# Mutating a nanobody against a J domain-containing protein

The target is a J domain-containing protein from Candidatus Altarchaeota.

Target sequence: MESDNFEQIDKARKSLNLGETATLKEIKEAYRELVKRYHPDRYKGRKKKEFEERMKEINKAYKLIMEYCENYRYSFTKKGVEDFYSKYMKGFQEDWMWGPGKENKEIKKDDYRGI

Starting nanobody, numbered sequentially along the chain: QVQLVESGGGLVQAGGSLRLSCAASGNIHNIVYAGWYRQTPGSQRELVATIIELDGNFAGNTNYVDSVKGRFTISGDNAKNTVYLQMSSLKPEDTAVYYCNLDDYDSRYNEVYDYWGQGTQVTVSS

The two are predicted to dock like this:
């Protein structure tokens, strides 16, 4: 049964070897590792075709996960931003969702749980 | 040095079952592909079943030759670097030497190494 959006996302994250939560950075890193591992050009004949099919499924899964992430609404309200930094990410940069960044001066973390 | 040890072969009556195992020892990093092949005297080695990622849960990570679909199941245990072939409803036509093949991916050098077992005899009597 493939009519369920959860089922599609759950299948895609498993195809990328992701857990039930992941940051965007972790998703991109998982994808890059799979591409390196299953590069079809290092294989011949039937194996190459099988890895080409695996790569197609990886790319489809990545596209779906990235679309989910790209349509996720982030809060830019004072409360939303403060809740994020107080709960999950002490010591991280204010611009870190576009890159590693670093701008928060009080670097402490009480609970590292993801969003 | 990597060594593949196949086990679980032997003599079985038609309709019976066997479970083949292929354990890899030595410097294995990540088994990314495994397969079982079989060969009878005077014939070419035939693909039986393949698996991409021993712990994979994506659609199509296993493939089978038509003659064994529904009767054989390939699986793996990544923690033990072991690949299995569960053979059920065995027929005399399944009599062959079964060979294990593994591809090991070494991420440190971005290289794949291909290994073959020595084979295990499966004989299915009428």
């Amino acid at each position: 049964m493939e009519s369920d959006n959860f089922e599609q996302i759950d299948k895609a994250r498993k195809s990328l070897n992701l857990g039930e939560t992941a940051t965007l950075k972790e998703i991109k890193e998982a994808y890059r590792e799979l591409v390196k591992r299953y590069h079809p050009d290092r294989y011949k004949g039937r194996k190459k075709k099988e890895f080409e099919e695996r790569m197609k499924e990886i790319n489809k899964a990545y596209k779906l996960i990235m679309e989910y992430c790209e349509n996720y609404r982030y809060s830019f309200t004072k409360k939303g931003v403060e809740d994020f930094y107080s709960k999950y990410m002490k010591g991280f940069q204010e611009d870190w969702m576009w890159g590693p960044g670093k701008e928060n001066k009080e670097i402490k973390k009480d609970d590292y749980r993801g969003i | 040095q990597v060594q593949l040890v196949e086990s679980g072969g032997g003599l079985v009556q038609a309709g019976g079952s066997l479970r083949l195992s292929c354990a890899a020892s030595g410097n294995i990093h990540n088994i990314v592909y495994a397969g079982w092949y079989r060969q009878t005297p005077g014939s070419q080695r035939e693909l039986v079943a393949t698996i991409i990622e021993l712990d994979g849960n994506f659609a199509g990570n296993t493939n089978y030759v038509d003659s064994v679909k529904g009767r054989f199941t390939i699986s793996g245990d990544n923690a033990k670097n072991t690949v299995y072939l569960q053979m059920s409803s065995l027929k005399p036509e399944d009599t062959a030497v079964y060979y294990c093949n593994l591809d090991d991916y070494d991420s440190r050098y971005n290289e794949v190494y291909d290994y073959w077992g020595q084979g295990t005899q499966v004989t299915v009597s009428s």

All structures and binding effects here come from computation rather than experiment.

## Isoleucine 52 to arginine, tyrosine 105 to valine

With these two mutations, predicted affinity decreases sharply. In the starting design, Ile52 in CDR2 lies against target Tyr38, Glu50, Phe51 and Arg54, while Tyr105 in CDR3 rests on target Arg37. The variant cannot be placed reliably, so its contacts are unknown. A long, positive side chain may fit poorly beside Arg54, but losing the ring could also matter. The starting design remains the baseline.

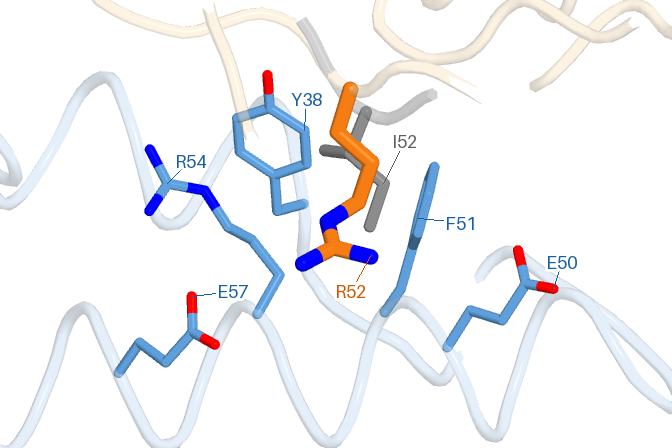
Isoleucine 52 to arginine, with the old side chain gray, the new one orange, and target Tyr38, Glu50, Phe51 and Arg54 blue. Throughout, dashed lines are the polar contacts of just the one model drawn; a bond that most other predictions lack is treated as absent in the text.

## Glutamate 53 to tyrosine

Tyrosine at this CDR2 position leaves predicted affinity about level. Glu53 forms a salt bridge with target Arg54 and both touches and hydrogen-bonds to target Tyr38. Tyr53 makes only a backbone hydrogen bond to Tyr38. New bonds from binder Asn61 to target Arg54 and Glu57 may compensate. The baseline keeps glutamate.

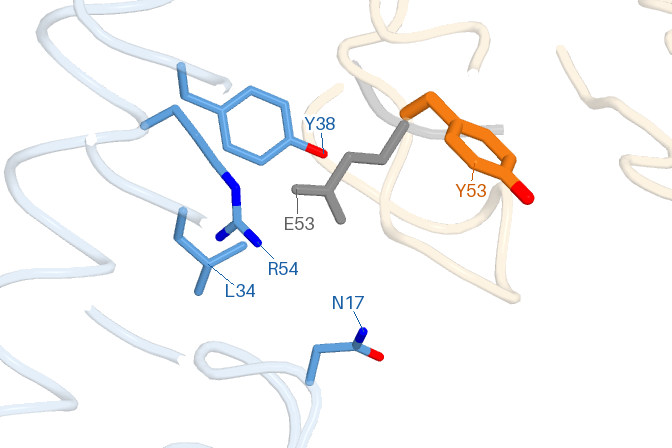
Glutamate 53 to tyrosine, near target Tyr38 and Arg54.

## Leucine 54 to serine

The serine variant roughly ties in the prediction and is set aside. Leu54 in CDR2 has no lasting contact, whereas serine hydrogen-bonds to the target's Arg54. Binder Glu53 gains a salt bridge with target Arg37, but binder Tyr33 loses its hold on target Glu50, so gains and losses may cancel.

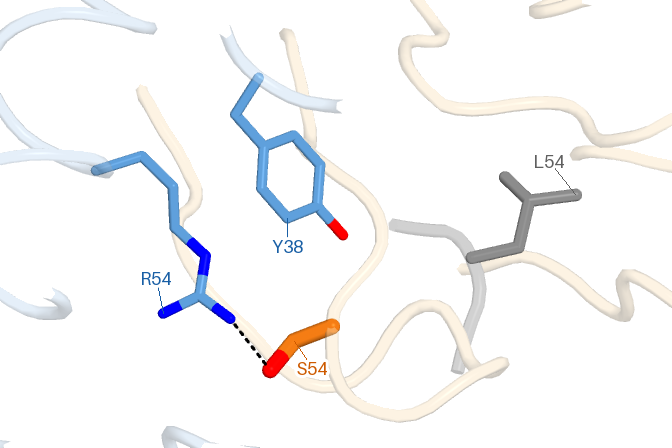
Leucine 54 to serine, with the old binder overlaid on the new pose beside target Tyr38 and Arg54.

## Asparagine 57 to aspartate

Predicted affinity hardly moves with aspartate here. Asn57 in CDR2 only grazes target Lys14, and Asp57 finds no stable partner. An opposite charge nearby does not guarantee a salt bridge. Asparagine stays.

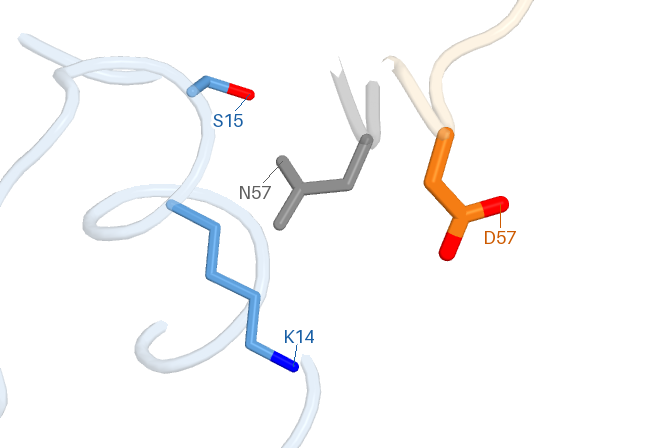
Asparagine 57 to aspartate, near target Lys14 and Ser15.

## Glutamate 53 to leucine, aspartate 55 to valine

This CDR2 pair comes out ahead in the prediction and becomes the baseline. Leu53 gives up the salt bridge to target Arg54 and holds target Tyr38 through a backbone hydrogen bond. Where Asp55 has no consistent contact, Val55 sits against target Asn17 and Arg37. Binder Leu54 also replaces Phe58 against target Arg54.

Burying a carboxylate means stripping away its water, so nonpolar side chains may let this loop settle more cheaply. Neither mutation is tested alone, and the credit belongs to the pair.

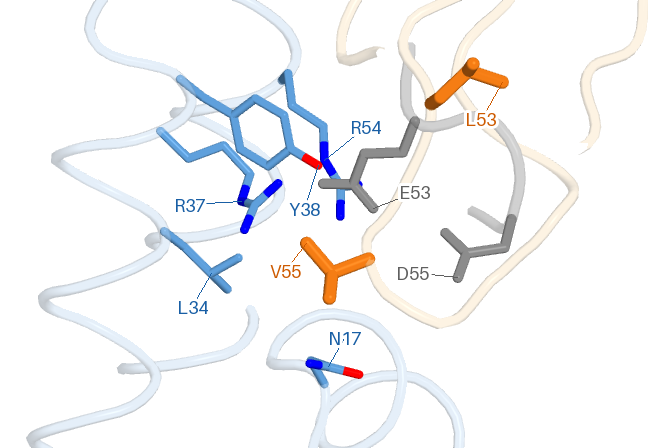
Glutamate 53 to leucine and aspartate 55 to valine, with target Asn17, Arg37, Tyr38 and Arg54.

## Tyrosine 105 to glutamine

Glutamine decreases predicted affinity, so tyrosine is retained. The Tyr105 ring lies across Lys36 and Arg37 on a target helix. Gln105 still touches Arg37 and hydrogen-bonds to its backbone, but loses Lys36. Lysine and arginine have long hydrocarbon stems, and covering them with a ring may be worth more than an added hydrogen bond.

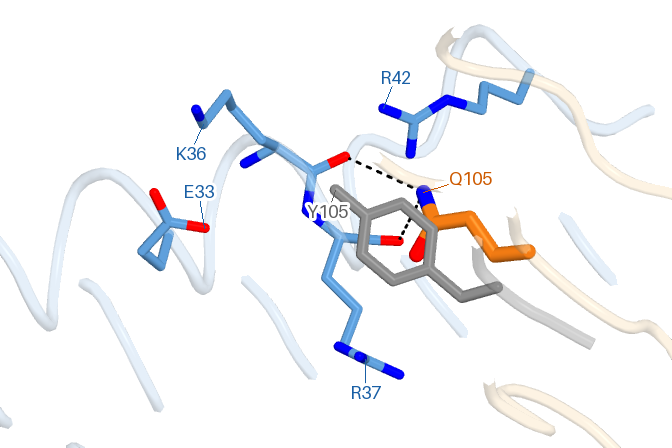
Tyrosine 105 to glutamine, beside target Lys36 and Arg37.

## Valine 55 to isoleucine

Isoleucine makes little difference to predicted affinity. It preserves valine's contacts with target Asn17 and Arg37 and reaches Leu34, while binder Val32 loses target Tyr38. The extra carbon seems to bring only a trade, and Val55 stays.

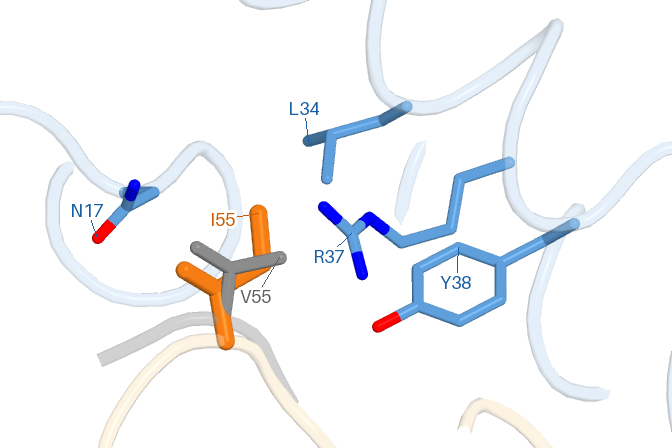
Valine 55 to isoleucine, among target Asn17, Leu34, Arg37 and Tyr38.

## Asparagine 30 to phenylalanine

Predicted affinity increases with this CDR1 mutation, which joins the baseline. Asn30 merely brushes target Arg37, whereas Phe30 packs against it. Aromatic rings suit arginine's flat, positive end as well as its stem, which plausibly explains the gain. Binder Val32 also reaches target Phe51, and binder Val55 adds a backbone hydrogen bond to target Tyr38, although binder Asp114 loses its salt bridge with target Lys47.

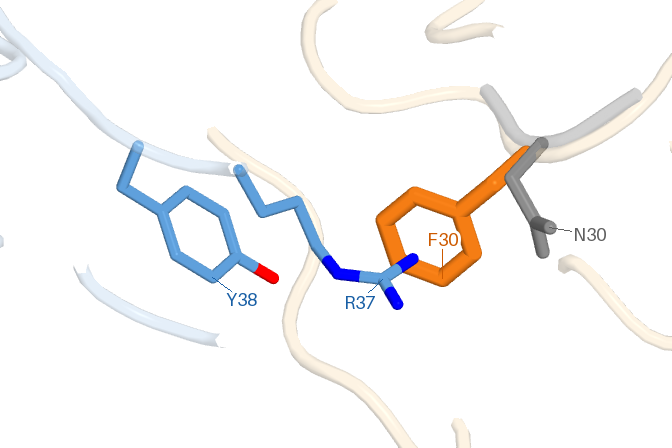
Asparagine 30 to phenylalanine, beside target Arg37 and Tyr38.

## Asparagine 110 to aspartate

This CDR3 variant finishes level in the prediction and is not kept. A hydrogen bond to target Arg42 becomes a salt bridge, but the cost of dehydrating the charges may offset their attraction.

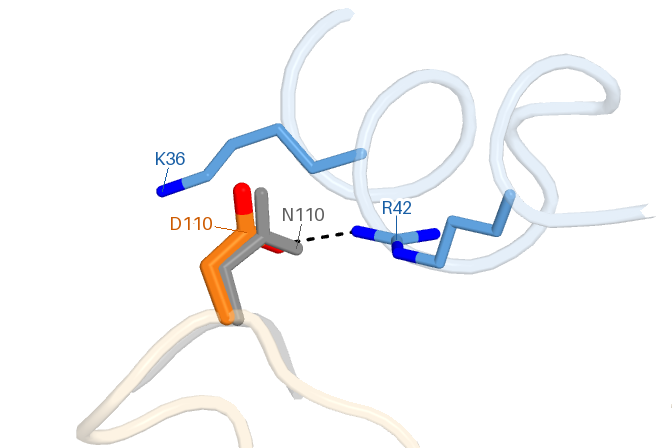
Asparagine 110 to aspartate, near target Lys36 and Arg42.

## Isoleucine 52 to valine, leucine 54 to proline

Together these mutations increase predicted affinity, and both are carried forward. The smaller Val52 keeps isoleucine's contacts with target Tyr38, Glu50, Phe51 and Arg54. Pro54 only skims Tyr38 and Arg54, giving up leucine's packing on the latter. The contacts do not explain the gain. Proline may stiffen CDR2 in a suitable shape, though its effect cannot be separated from valine's.

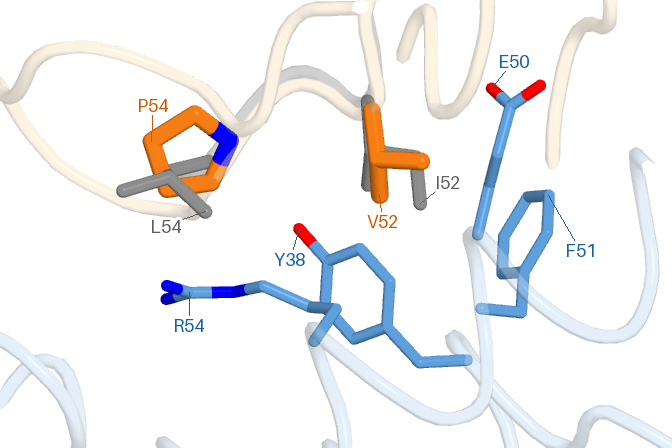
Isoleucine 52 to valine and leucine 54 to proline, with target Tyr38, Glu50, Phe51 and Arg54.

## Asparagine 110 to aspartate, with Val52 and Pro54

On the updated baseline, aspartate again leaves predicted affinity essentially unchanged. Both side chains touch target Lys36, and exchanging the hydrogen bond to target Arg42 for a salt bridge brings no evident benefit. Asn110 remains.

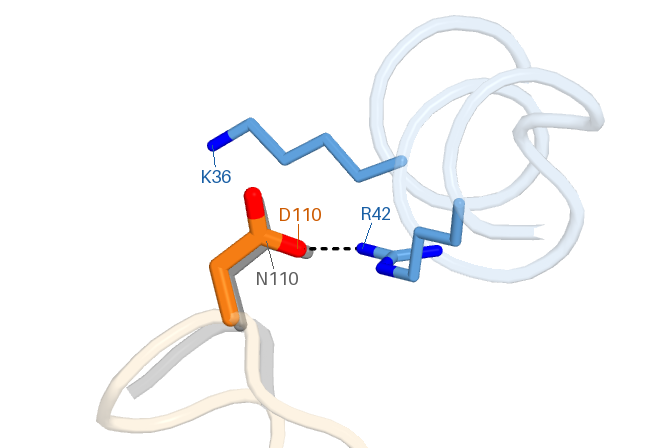
Asparagine 110 to aspartate, alongside target Lys36 and Arg42.

## Aspartate 114 to glutamate

Lengthening this CDR3 side chain has no appreciable effect in the prediction. Asp114 no longer holds the target steadily, and glutamate does not restore the earlier salt bridge. The baseline stands.

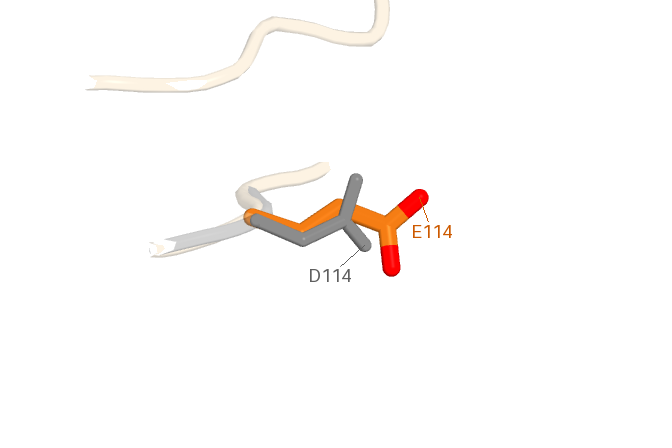
Aspartate 114 to glutamate, with no target residue close enough to show.

## Valine 52 to isoleucine, leucine 53 to glycine

This variant comes out far behind in the prediction and is dropped. Ile52 touches the same residues as valine, but the backbone hydrogen bond at position 53 switches from target Tyr38 to Arg54. In CDR1, Val32 loses target Phe51 and Tyr33 loses target Glu50. Since earlier baselines tolerate isoleucine, glycine's flexibility is the likelier cause, although isoleucine might fit poorly alongside Pro54.

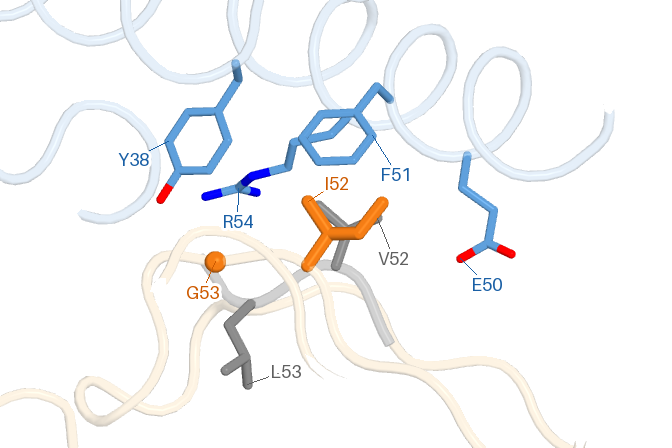
Valine 52 to isoleucine and leucine 53 to glycine, with target Tyr38, Glu50, Phe51 and Arg54.

## Phenylalanine 30 to threonine, tyrosine 105 to tryptophan

Predicted affinity decreases with this pair, and neither mutation is kept. Thr30 scarcely reaches target Arg37. Trp105 retains target Lys36 and Arg37 but exchanges Arg42 for Glu33. The binder's Val32 and Val55 contacts that arrive with Phe30 also disappear. Losing that phenyl ring is a plausible cause, but tryptophan may contribute.

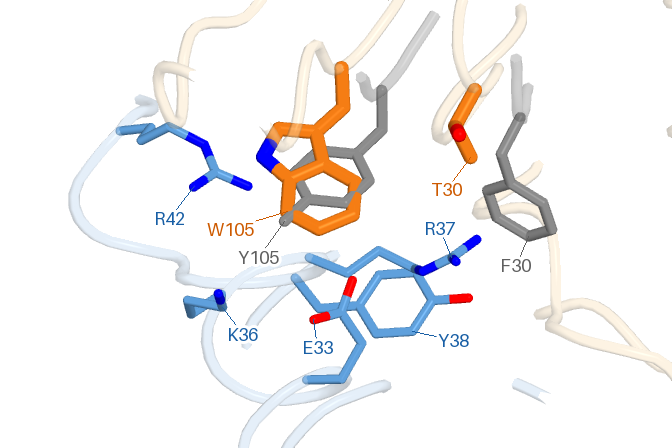
Phenylalanine 30 to threonine and tyrosine 105 to tryptophan, with target Glu33, Lys36, Arg37 and Arg42.

## Leucine 53 to tryptophan, glycine 56 to histidine

The prediction puts this variant far behind the baseline, which stays. Trp53 keeps the backbone hydrogen bond to target Tyr38, and His56 touches target Lys14 where glycine has no regular partner. However, binder Phe58 loses Lys14, and binder Val55 loses its backbone bond to Tyr38. Added bulk, or the loss of a turn that glycine permits, may distort CDR2.

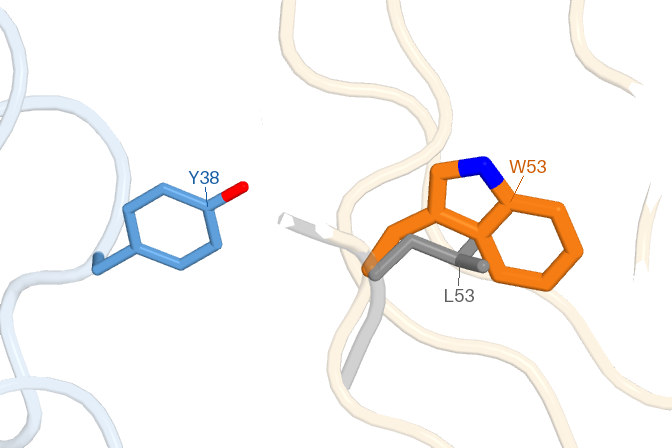
Leucine 53 to tryptophan, beside target Tyr38.

## Valine 55 to leucine, asparagine 110 to aspartate

This combination comes out behind in the prediction and is discarded. Leu55 keeps target Leu34 but leaves Asn17 and Arg37 for Tyr38, Arg54 and Ile58. Binder positions 53 and 55 both lose their backbone bonds to Tyr38. Asp110 again forms a salt bridge with target Arg42. Because that mutation alone is neutral, leucine is the probable cause, perhaps because its shape shifts the loop where beta-branched valine and isoleucine fit.

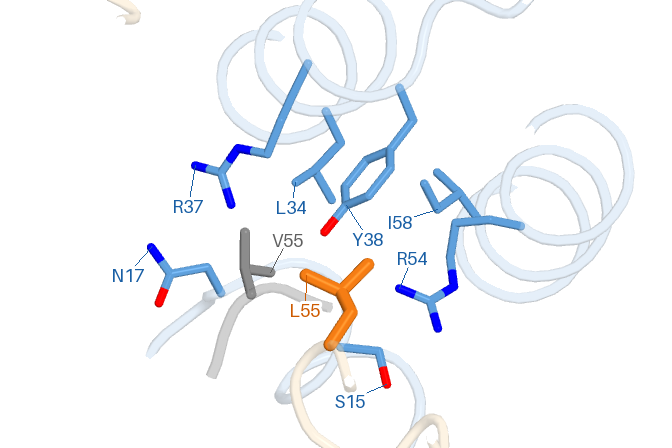
Valine 55 to leucine, among target Asn17, Leu34, Arg37, Tyr38, Arg54 and Ile58.

## The resulting design and what the target favors

The best design combines asparagine 30 to phenylalanine, isoleucine 52 to valine, glutamate 53 to leucine, leucine 54 to proline and aspartate 55 to valine. It comes out far ahead of the start in the prediction, with moderate confidence in the modelled interface.

Final sequence: QVQLVESGGGLVQAGGSLRLSCAASGNIHFIVYAGWYRQTPGSQRELVATIVLPVGNFAGNTNYVDSVKGRFTISGDNAKNTVYLQMSSLKPEDTAVYYCNLDDYDSRYNEVYDYWGQGTQVTVSS

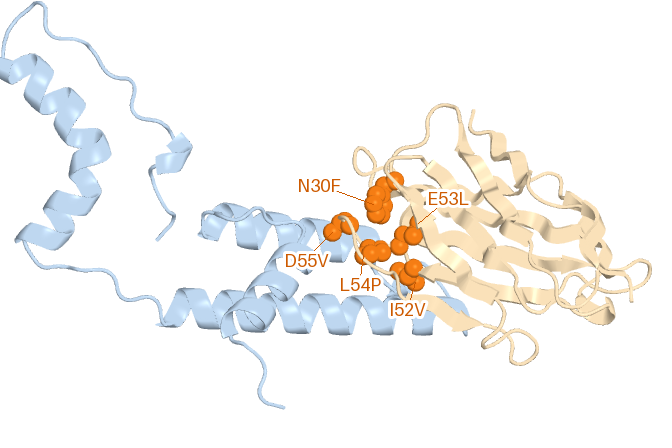
The final complex, with the target pale blue, the binder pale orange and the mutated side chains as orange spheres.

The predictions favor aromatic rings against the target's basic side chains, with binder Phe30 on Arg37 and binder Tyr105 across Lys36, Arg37 and Arg42. In CDR2 they favor compact, beta-branched residues, with Val52 against target Tyr38 and Phe51, and Val55 against target Asn17, Leu34 and Arg37. Leu53 and Pro54 complete a loop that holds Tyr38 through backbone hydrogen bonds. Binder Tyr33 and Thr50 bond to target Glu50, and binder Asp103 pairs with target Lys47, though no variant tests these positions.

Extra negative charge at binder positions 57 and 110 brings no predicted gain. The predictions disfavor glutamine at 105 and probably leucine at 55. On the less certain evidence of paired mutations, they also argue against removing the ring at 30 or placing arginine at 52, glycine or tryptophan at 53, or histidine at 56.